The target is a blue (type 1) copper domain-containing protein from Planctomycetota, and the binder is a minibinder of 89 residues.

Target sequence: MLNKLKFAFISLMAAGLSFCLGNVSTAYDEPPATVIVQVIALGAPIEHADVSVGDNSDTTGHNGNKVFQVHRGTYTVSCSGPHGGSGSTEITVNPGEITQVTFDLGAEGLHASGGH

Starting binder sequence: GFTSSYDEDGNRISTRVEDNPDGSKDYKAFRLSKSGKLQQFDVKVDKNGNLSVRVYELDPDDDSYDLDPSDFEFYYDPDTGELTIYERQ

Every structure and every outcome below is computed, by a model that scores predicted interfaces, and none of it has been measured.

## Step 1: lysine in place of Pro60

The first mutation puts lysine in place of Pro60, in a binder loop just after strand 5. In the starting design, the backbone of Pro60 hydrogen-bonds to the target's Lys66, while its side chain has no listed role.

The modelled interface improves, and the mutation is carried forward into the current lead. The backbone hydrogen bond to the target's Lys66 survives. The binder also shifts in its predicted position: its Ser4 now meets the target's Glu97, its Tyr27 meets Phe9 and its Glu82 reaches Ala8, while its Asp63 leaves Gly61. Attraction between charges is an unlikely reason, since the new lysine sits near a target lysine. The contacts do not show why the shift helps.

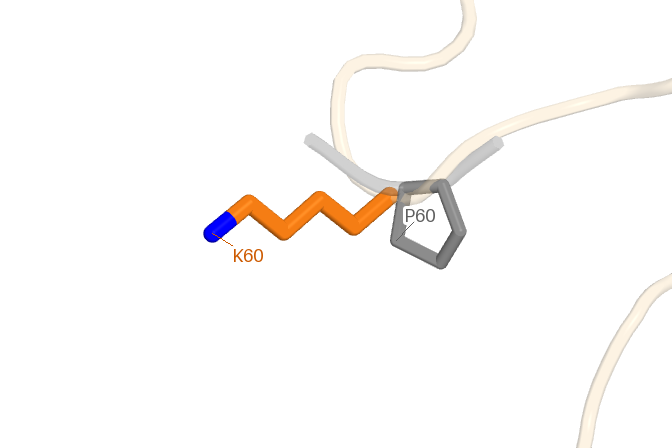
Lysine in place of Pro60, with the old side chain in gray and the new one in orange; target residues would be blue, but none is close enough to be drawn. These views use one predicted model apiece and draw its polar contacts as dashes; only those that persist from model to model count as bonds in the text.

## Step 2: proline in place of Asp62

Asp62 opens the binder's strand 6. In the current lead its side chain lies against the target's Lys66 and forms a salt bridge with it. The mutation replaces it with proline.

This variant ranks worse, so Asp62 stays. Proline makes no lasting contact with the target, and the binder's Ser4 also loses its contact with Glu97. The likely reason is charge: the aspartate offers a negative group to a positive lysine, and proline has nothing to replace it.

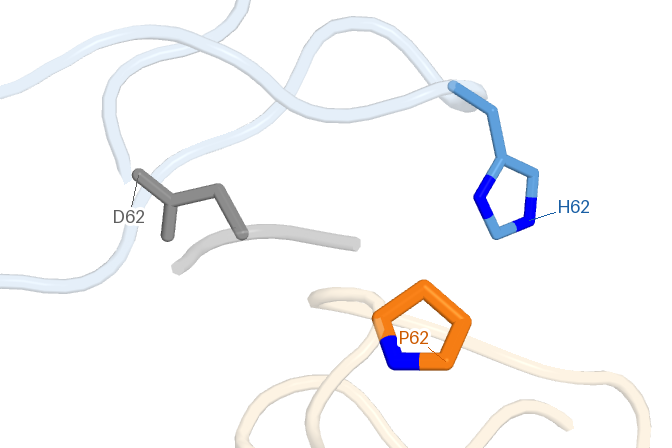
Proline in place of Asp62, with the target's His62 drawn.

## Step 3: histidine in place of Lys28

Lys28 sits in the binder's strand 3, where it hydrogen-bonds to the target's Gln100. Histidine, also polar but shorter and aromatic, takes its place.

The mutation is predicted to be deleterious, and the current lead is unchanged. Histidine loses the hydrogen bond to Gln100 and only grazes the target's Phe9. Elsewhere the binder's Leu58 gains a contact with Asn65, while Ser4 again loses Glu97. The lost hydrogen bond is the probable cause, as the shorter side chain may not reach the glutamine.

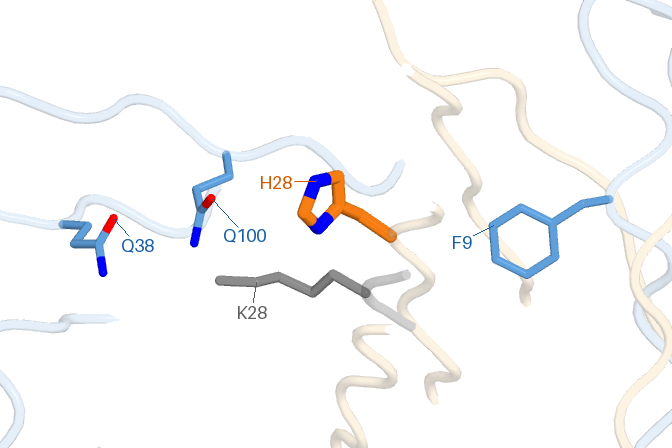
Histidine in place of Lys28, with the target's Phe9, Gln38 and Gln100 drawn.

## Step 4: tyrosine in place of Arg12, lysine in place of Arg31

Two mutations arrive together. Tyrosine replaces Arg12, a strand 2 residue resting on the target's Gly96, and lysine replaces Arg31, a strand 3 residue lying against the target's Leu5.

The pair ranks far lower than the current lead, and neither mutation is kept. The model no longer finds a placement it trusts, so the new side chains have no contacts worth reading. Lysine keeps the positive charge at position 31, whereas tyrosine removes it at position 12. That may point to position 12, but the pair was never split, so the blame cannot be assigned.

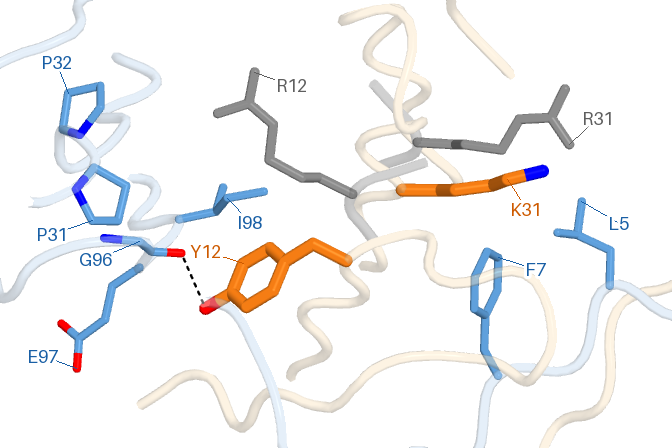
Tyrosine in place of Arg12 and lysine in place of Arg31, with the target's Leu5, Phe7, Pro31, Pro32, Gly96, Glu97 and Ile98 drawn.

## Step 5: glycine in place of Asp7

Asp7 belongs to the binder's strand 1 and lies against the target's Leu5. Glycine removes its side chain entirely.

The modelled interface deteriorates severely, and Asp7 is retained. Once more the model cannot settle on a reliable placement. Losing one contact seems too small to account for this. Glycine is also very flexible, and it may loosen the strand that presents neighbouring residues to the target.

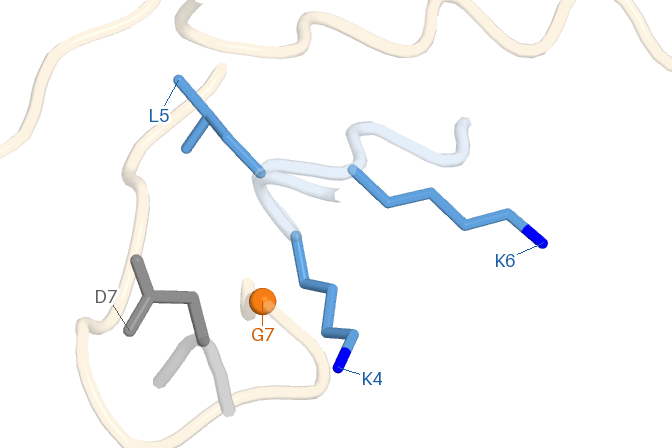
Glycine in place of Asp7, with the target's Lys4, Leu5 and Lys6 drawn.

## Step 6: arginine in place of Lys28

Position 28 is tried again, this time with arginine. The lysine it replaces still holds its hydrogen bond to the target's Gln100.

The mutation is predicted to be beneficial and joins the current lead. Arginine keeps the hydrogen bond to Gln100, although the binder's Glu82 gives up its contact with Ala8. Arginine stays positive and has more hydrogen-bonding groups than lysine, which plausibly suits a site lined with glutamine.

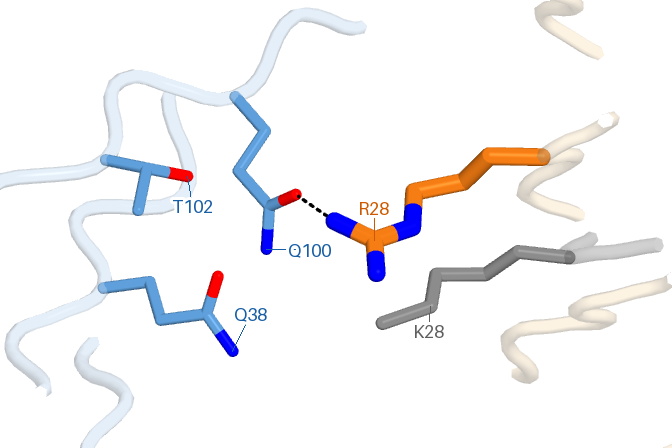
Arginine in place of Lys28, with the target's Gln38, Gln100 and Thr102 drawn.

## Step 7: asparagine in place of Ser4

Ser4, in strand 1 of the binder, touches the target's Glu97, and its side chain hydrogen-bonds to the backbone of Ile98. Asparagine is also polar, but larger.

With asparagine the design ranks better, and the mutation is carried forward. Both interactions are preserved, and the binder's Arg88 picks up a contact with the target's Leu2. The larger polar side chain may fill the space beside Glu97 more fully, though the contact list alone does not prove it.

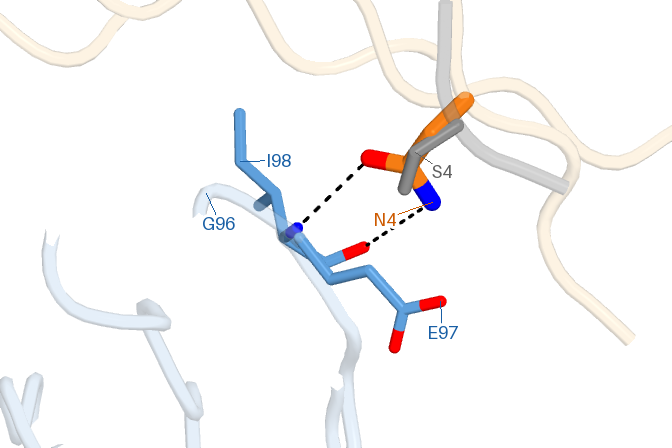
Asparagine in place of Ser4, with the target's Gly96, Glu97 and Ile98 drawn.

## Step 8: lysine in place of Arg28

This mutation reverses step 6 in the new background, returning lysine to position 28, where arginine hydrogen-bonds to the target's Gln100.

The reversal ranks lower, and Arg28 stays. Lysine still hydrogen-bonds to Gln100, so that bond cannot explain the difference. Arg88 of the binder loses its contact with Leu2. The result agrees with step 6: arginine's richer hydrogen-bonding capacity is probably worth something here beyond its charge.

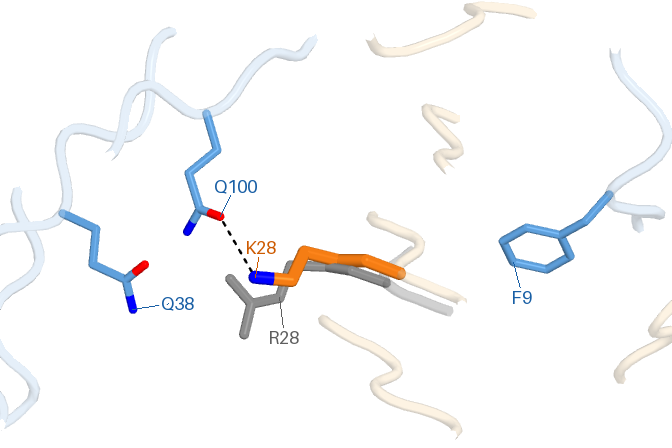
Lysine in place of Arg28, with the target's Phe9, Gln38 and Gln100 drawn.

## Step 9: methionine in place of Leu83, isoleucine in place of Arg88

Both mutations fall near the binder's C-terminal end. Leu83, in strand 8, rests against the target's Phe9 in the current lead; Arg88, in the loop that follows, lies on Leu2.

Together they are predicted to be strongly deleterious, and both are dropped. Neither new side chain holds a lasting contact with the target. The binder shifts, its Ile13 parts from Phe7, and its Glu73 parts from Leu2. Methionine is hydrophobic like leucine, so a change in polarity does not explain position 83, and the two effects cannot be separated.

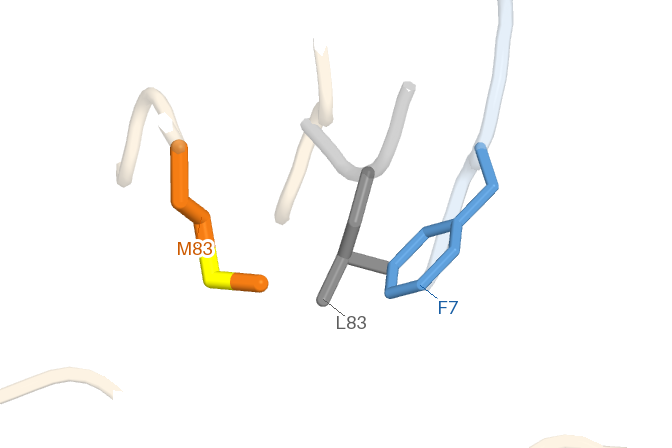
Methionine in place of Leu83, with the target's Phe7 drawn.

## Step 10: tyrosine in place of Asp7, lysine in place of Ala29

Tyrosine replaces Asp7, which lies against the target's Leu5, and lysine replaces Ala29, a small strand 3 residue that just brushes Phe7.

The modelled interface becomes far worse, and the current lead stands. No dependable placement emerges. Lysine puts a long, charged side chain where a small one faced an aromatic ring, and tyrosine adds bulk while removing a negative charge. Either could be responsible.

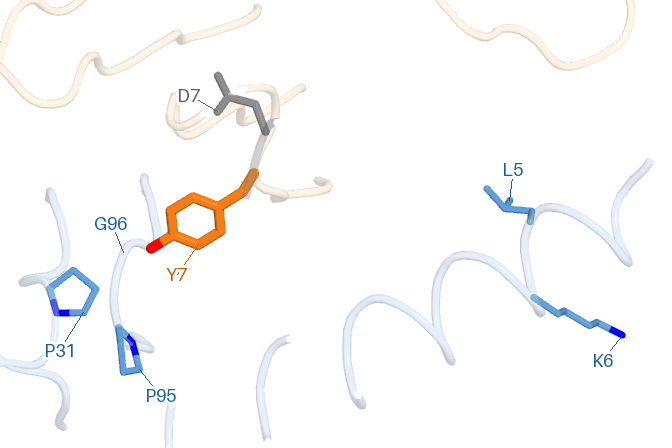
Tyrosine in place of Asp7, with the target's Leu5, Lys6, Pro31, Pro95 and Gly96 drawn.

## Step 11: valine in place of Ile13, aspartate in place of Gly81

Ile13, in strand 2 of the binder, sits against the target's Phe7. Gly81, at the start of strand 8, has no lasting contact with the target. Valine and aspartate replace them.

The pair ranks higher, and both mutations enter the current lead. Valine, slightly smaller but still hydrophobic, remains against Phe7. Asp81 does not touch the target, and Arg88 loses Leu2 again. The contacts do not explain the gain, nor do they show which mutation supplies it.

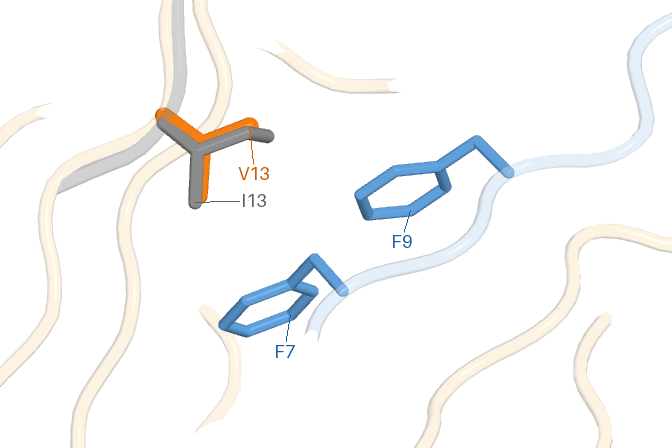
Valine in place of Ile13, with the target's Phe7 and Phe9 drawn.

## Step 12: serine in place of Asp62

Asp62 now makes only light contact with the target's Gly61, His62 and Lys66. Serine is smaller and polar, but uncharged.

The variant ranks worse, and Asp62 remains. Serine keeps no more than a faint touch on Lys66. As with proline in step 2, the negative charge facing a target lysine is gone, which is the simplest shared explanation.

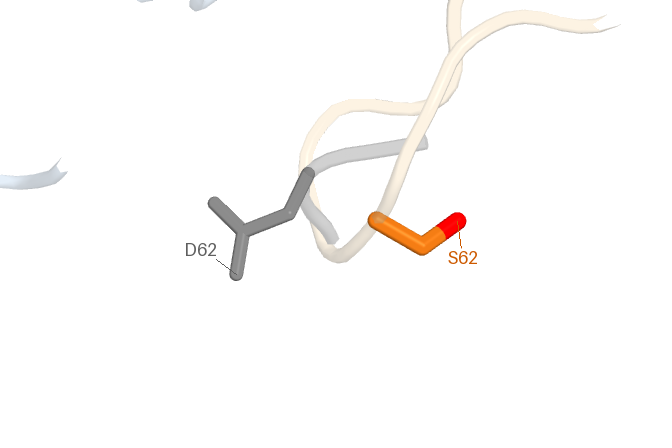
Serine in place of Asp62, with no target residue close enough to be drawn.

## Step 13: phenylalanine in place of Tyr27 and of Arg28

Two neighbours in strand 3 both become phenylalanine. Tyr27 has no lasting contact with the target at this stage, while Arg28 hydrogen-bonds to the target's Gln38 and Gln100.

The double mutant ranks much worse and is set aside. The model loses confidence in where the binder sits. A phenylalanine side chain cannot hydrogen-bond to the two glutamines, so the change at position 28 is a reasonable suspect, though the change at position 27 is not cleared.

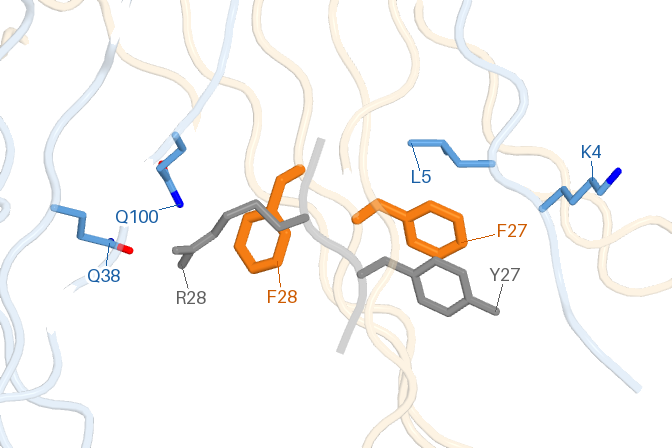
Phenylalanine in place of Arg28 and Tyr27, with the target's Lys4, Leu5, Gln38 and Gln100 drawn.

## Step 14: alanine in place of Ser14, leucine in place of Gln39

Ser14, in strand 2, lies against the target's Ile98, and its side chain hydrogen-bonds to that residue's backbone. Gln39, in strand 4, has no lasting contact with the target. Alanine and leucine replace them.

The modelled interface improves, and both mutations are carried forward. Alanine gives up the hydrogen bond but stays against Ile98, while Leu39 remains clear of the target. A small nonpolar side chain may suit Ile98 well enough to offset the lost bond, but the gain could equally come from position 39.

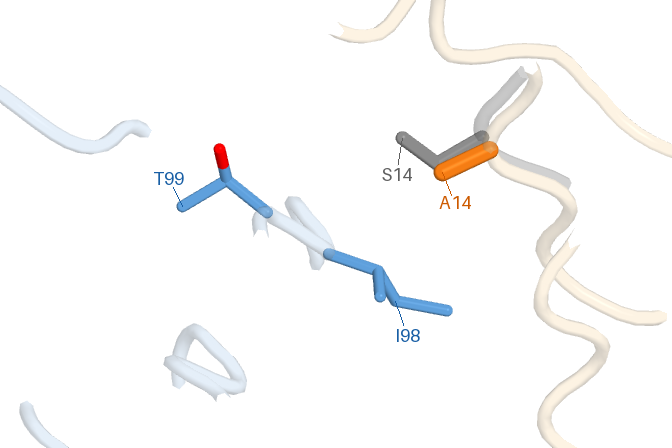
Alanine in place of Ser14, with the target's Ile98 and Thr99 drawn.

## Step 15: asparagine in place of Asp9

Asp9 lies in a binder loop after strand 1 and lightly touches the target's Phe9 and Ser11. Asparagine is close to it in size but carries no charge.

The mutation is predicted to be neutral, and the current lead keeps Asp9. Asparagine loses even the light contacts. They were probably too weak to matter much.

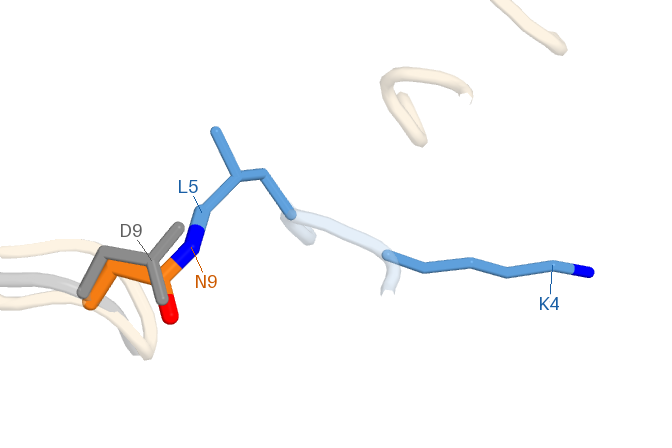
Asparagine in place of Asp9, with the target's Lys4 and Leu5 drawn.

## Step 16: glycine in place of Leu58

Leu58, in strand 5, sits against the target's Ile36 and Val67. Glycine leaves no side chain there.

The variant ranks far worse, and Leu58 is kept. Both contacts vanish with nothing in their place. Losing a hydrophobic side chain that covers two hydrophobic target residues is the likely reason.

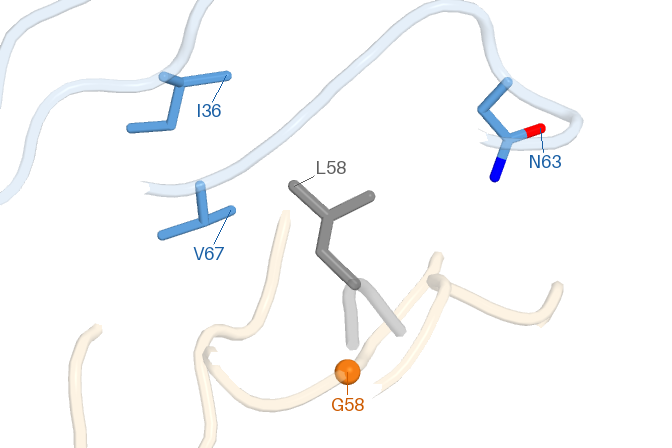
Glycine in place of Leu58, with the target's Ile36, Asn63 and Val67 drawn.

## The best design

The overall best is the lead from step 14. It carries Asn4, Val13, Ala14, Arg28, Leu39, Lys60 and Asp81, and it ranks far better than the starting design.

Final binder sequence: GFTNSYDEDGNRVATRVEDNPDGSKDYRAFRLSKSGKLLQFDVKVDKNGNLSVRVYELDKDDDSYDLDPSDFEFYYDPDTDELTIYERQ

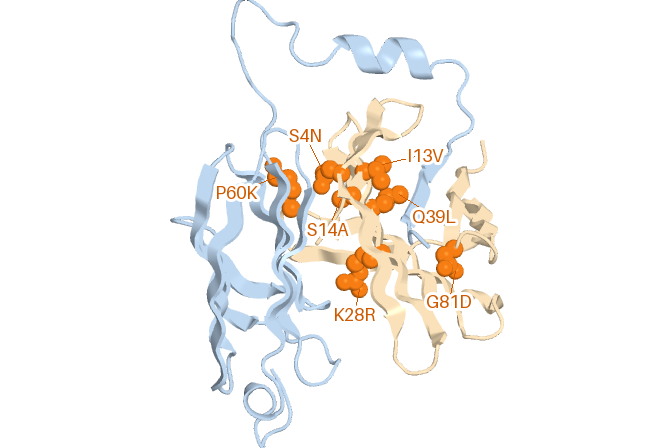
The whole final complex, with the target in pale blue, the binder in pale orange and the side chains that differ from the start as orange spheres.

## What this target wants from a binder

The predictions favor a hydrophobic centre with polar and charged contacts around it. Leu58 and Leu38 of the binder cover the target's Ile36 and Val67, and emptying position 58 is heavily penalized. Val13, Ala29 and Phe41 meet Phe7, so small or hydrophobic side chains fit there; a lysine at position 29 appears only in a failed pair, which makes it a caution and not a proven fault.

Position 28 is the best tested. Arginine, hydrogen-bonded to the target's Gln38 and Gln100, outranks lysine in two backgrounds, and histidine falls below lysine. Position 62 favors a negative charge near the target's Lys66, since proline and serine both rank lower. At position 4, asparagine is preferred to serine beside Glu97 and Ile98.

Asp7 is best left alone: glycine is strongly disfavored, and tyrosine fails in company with another mutation. Arg12, Arg31, Leu83 and Arg88 also deserve caution, though they were changed only in pairs. Position 60 accepts lysine gladly, while position 9 seems indifferent to losing its charge. The gains that came with Val13 and Asp81, and with Ala14 and Leu39, belong to the pairs until each mutation is tested alone.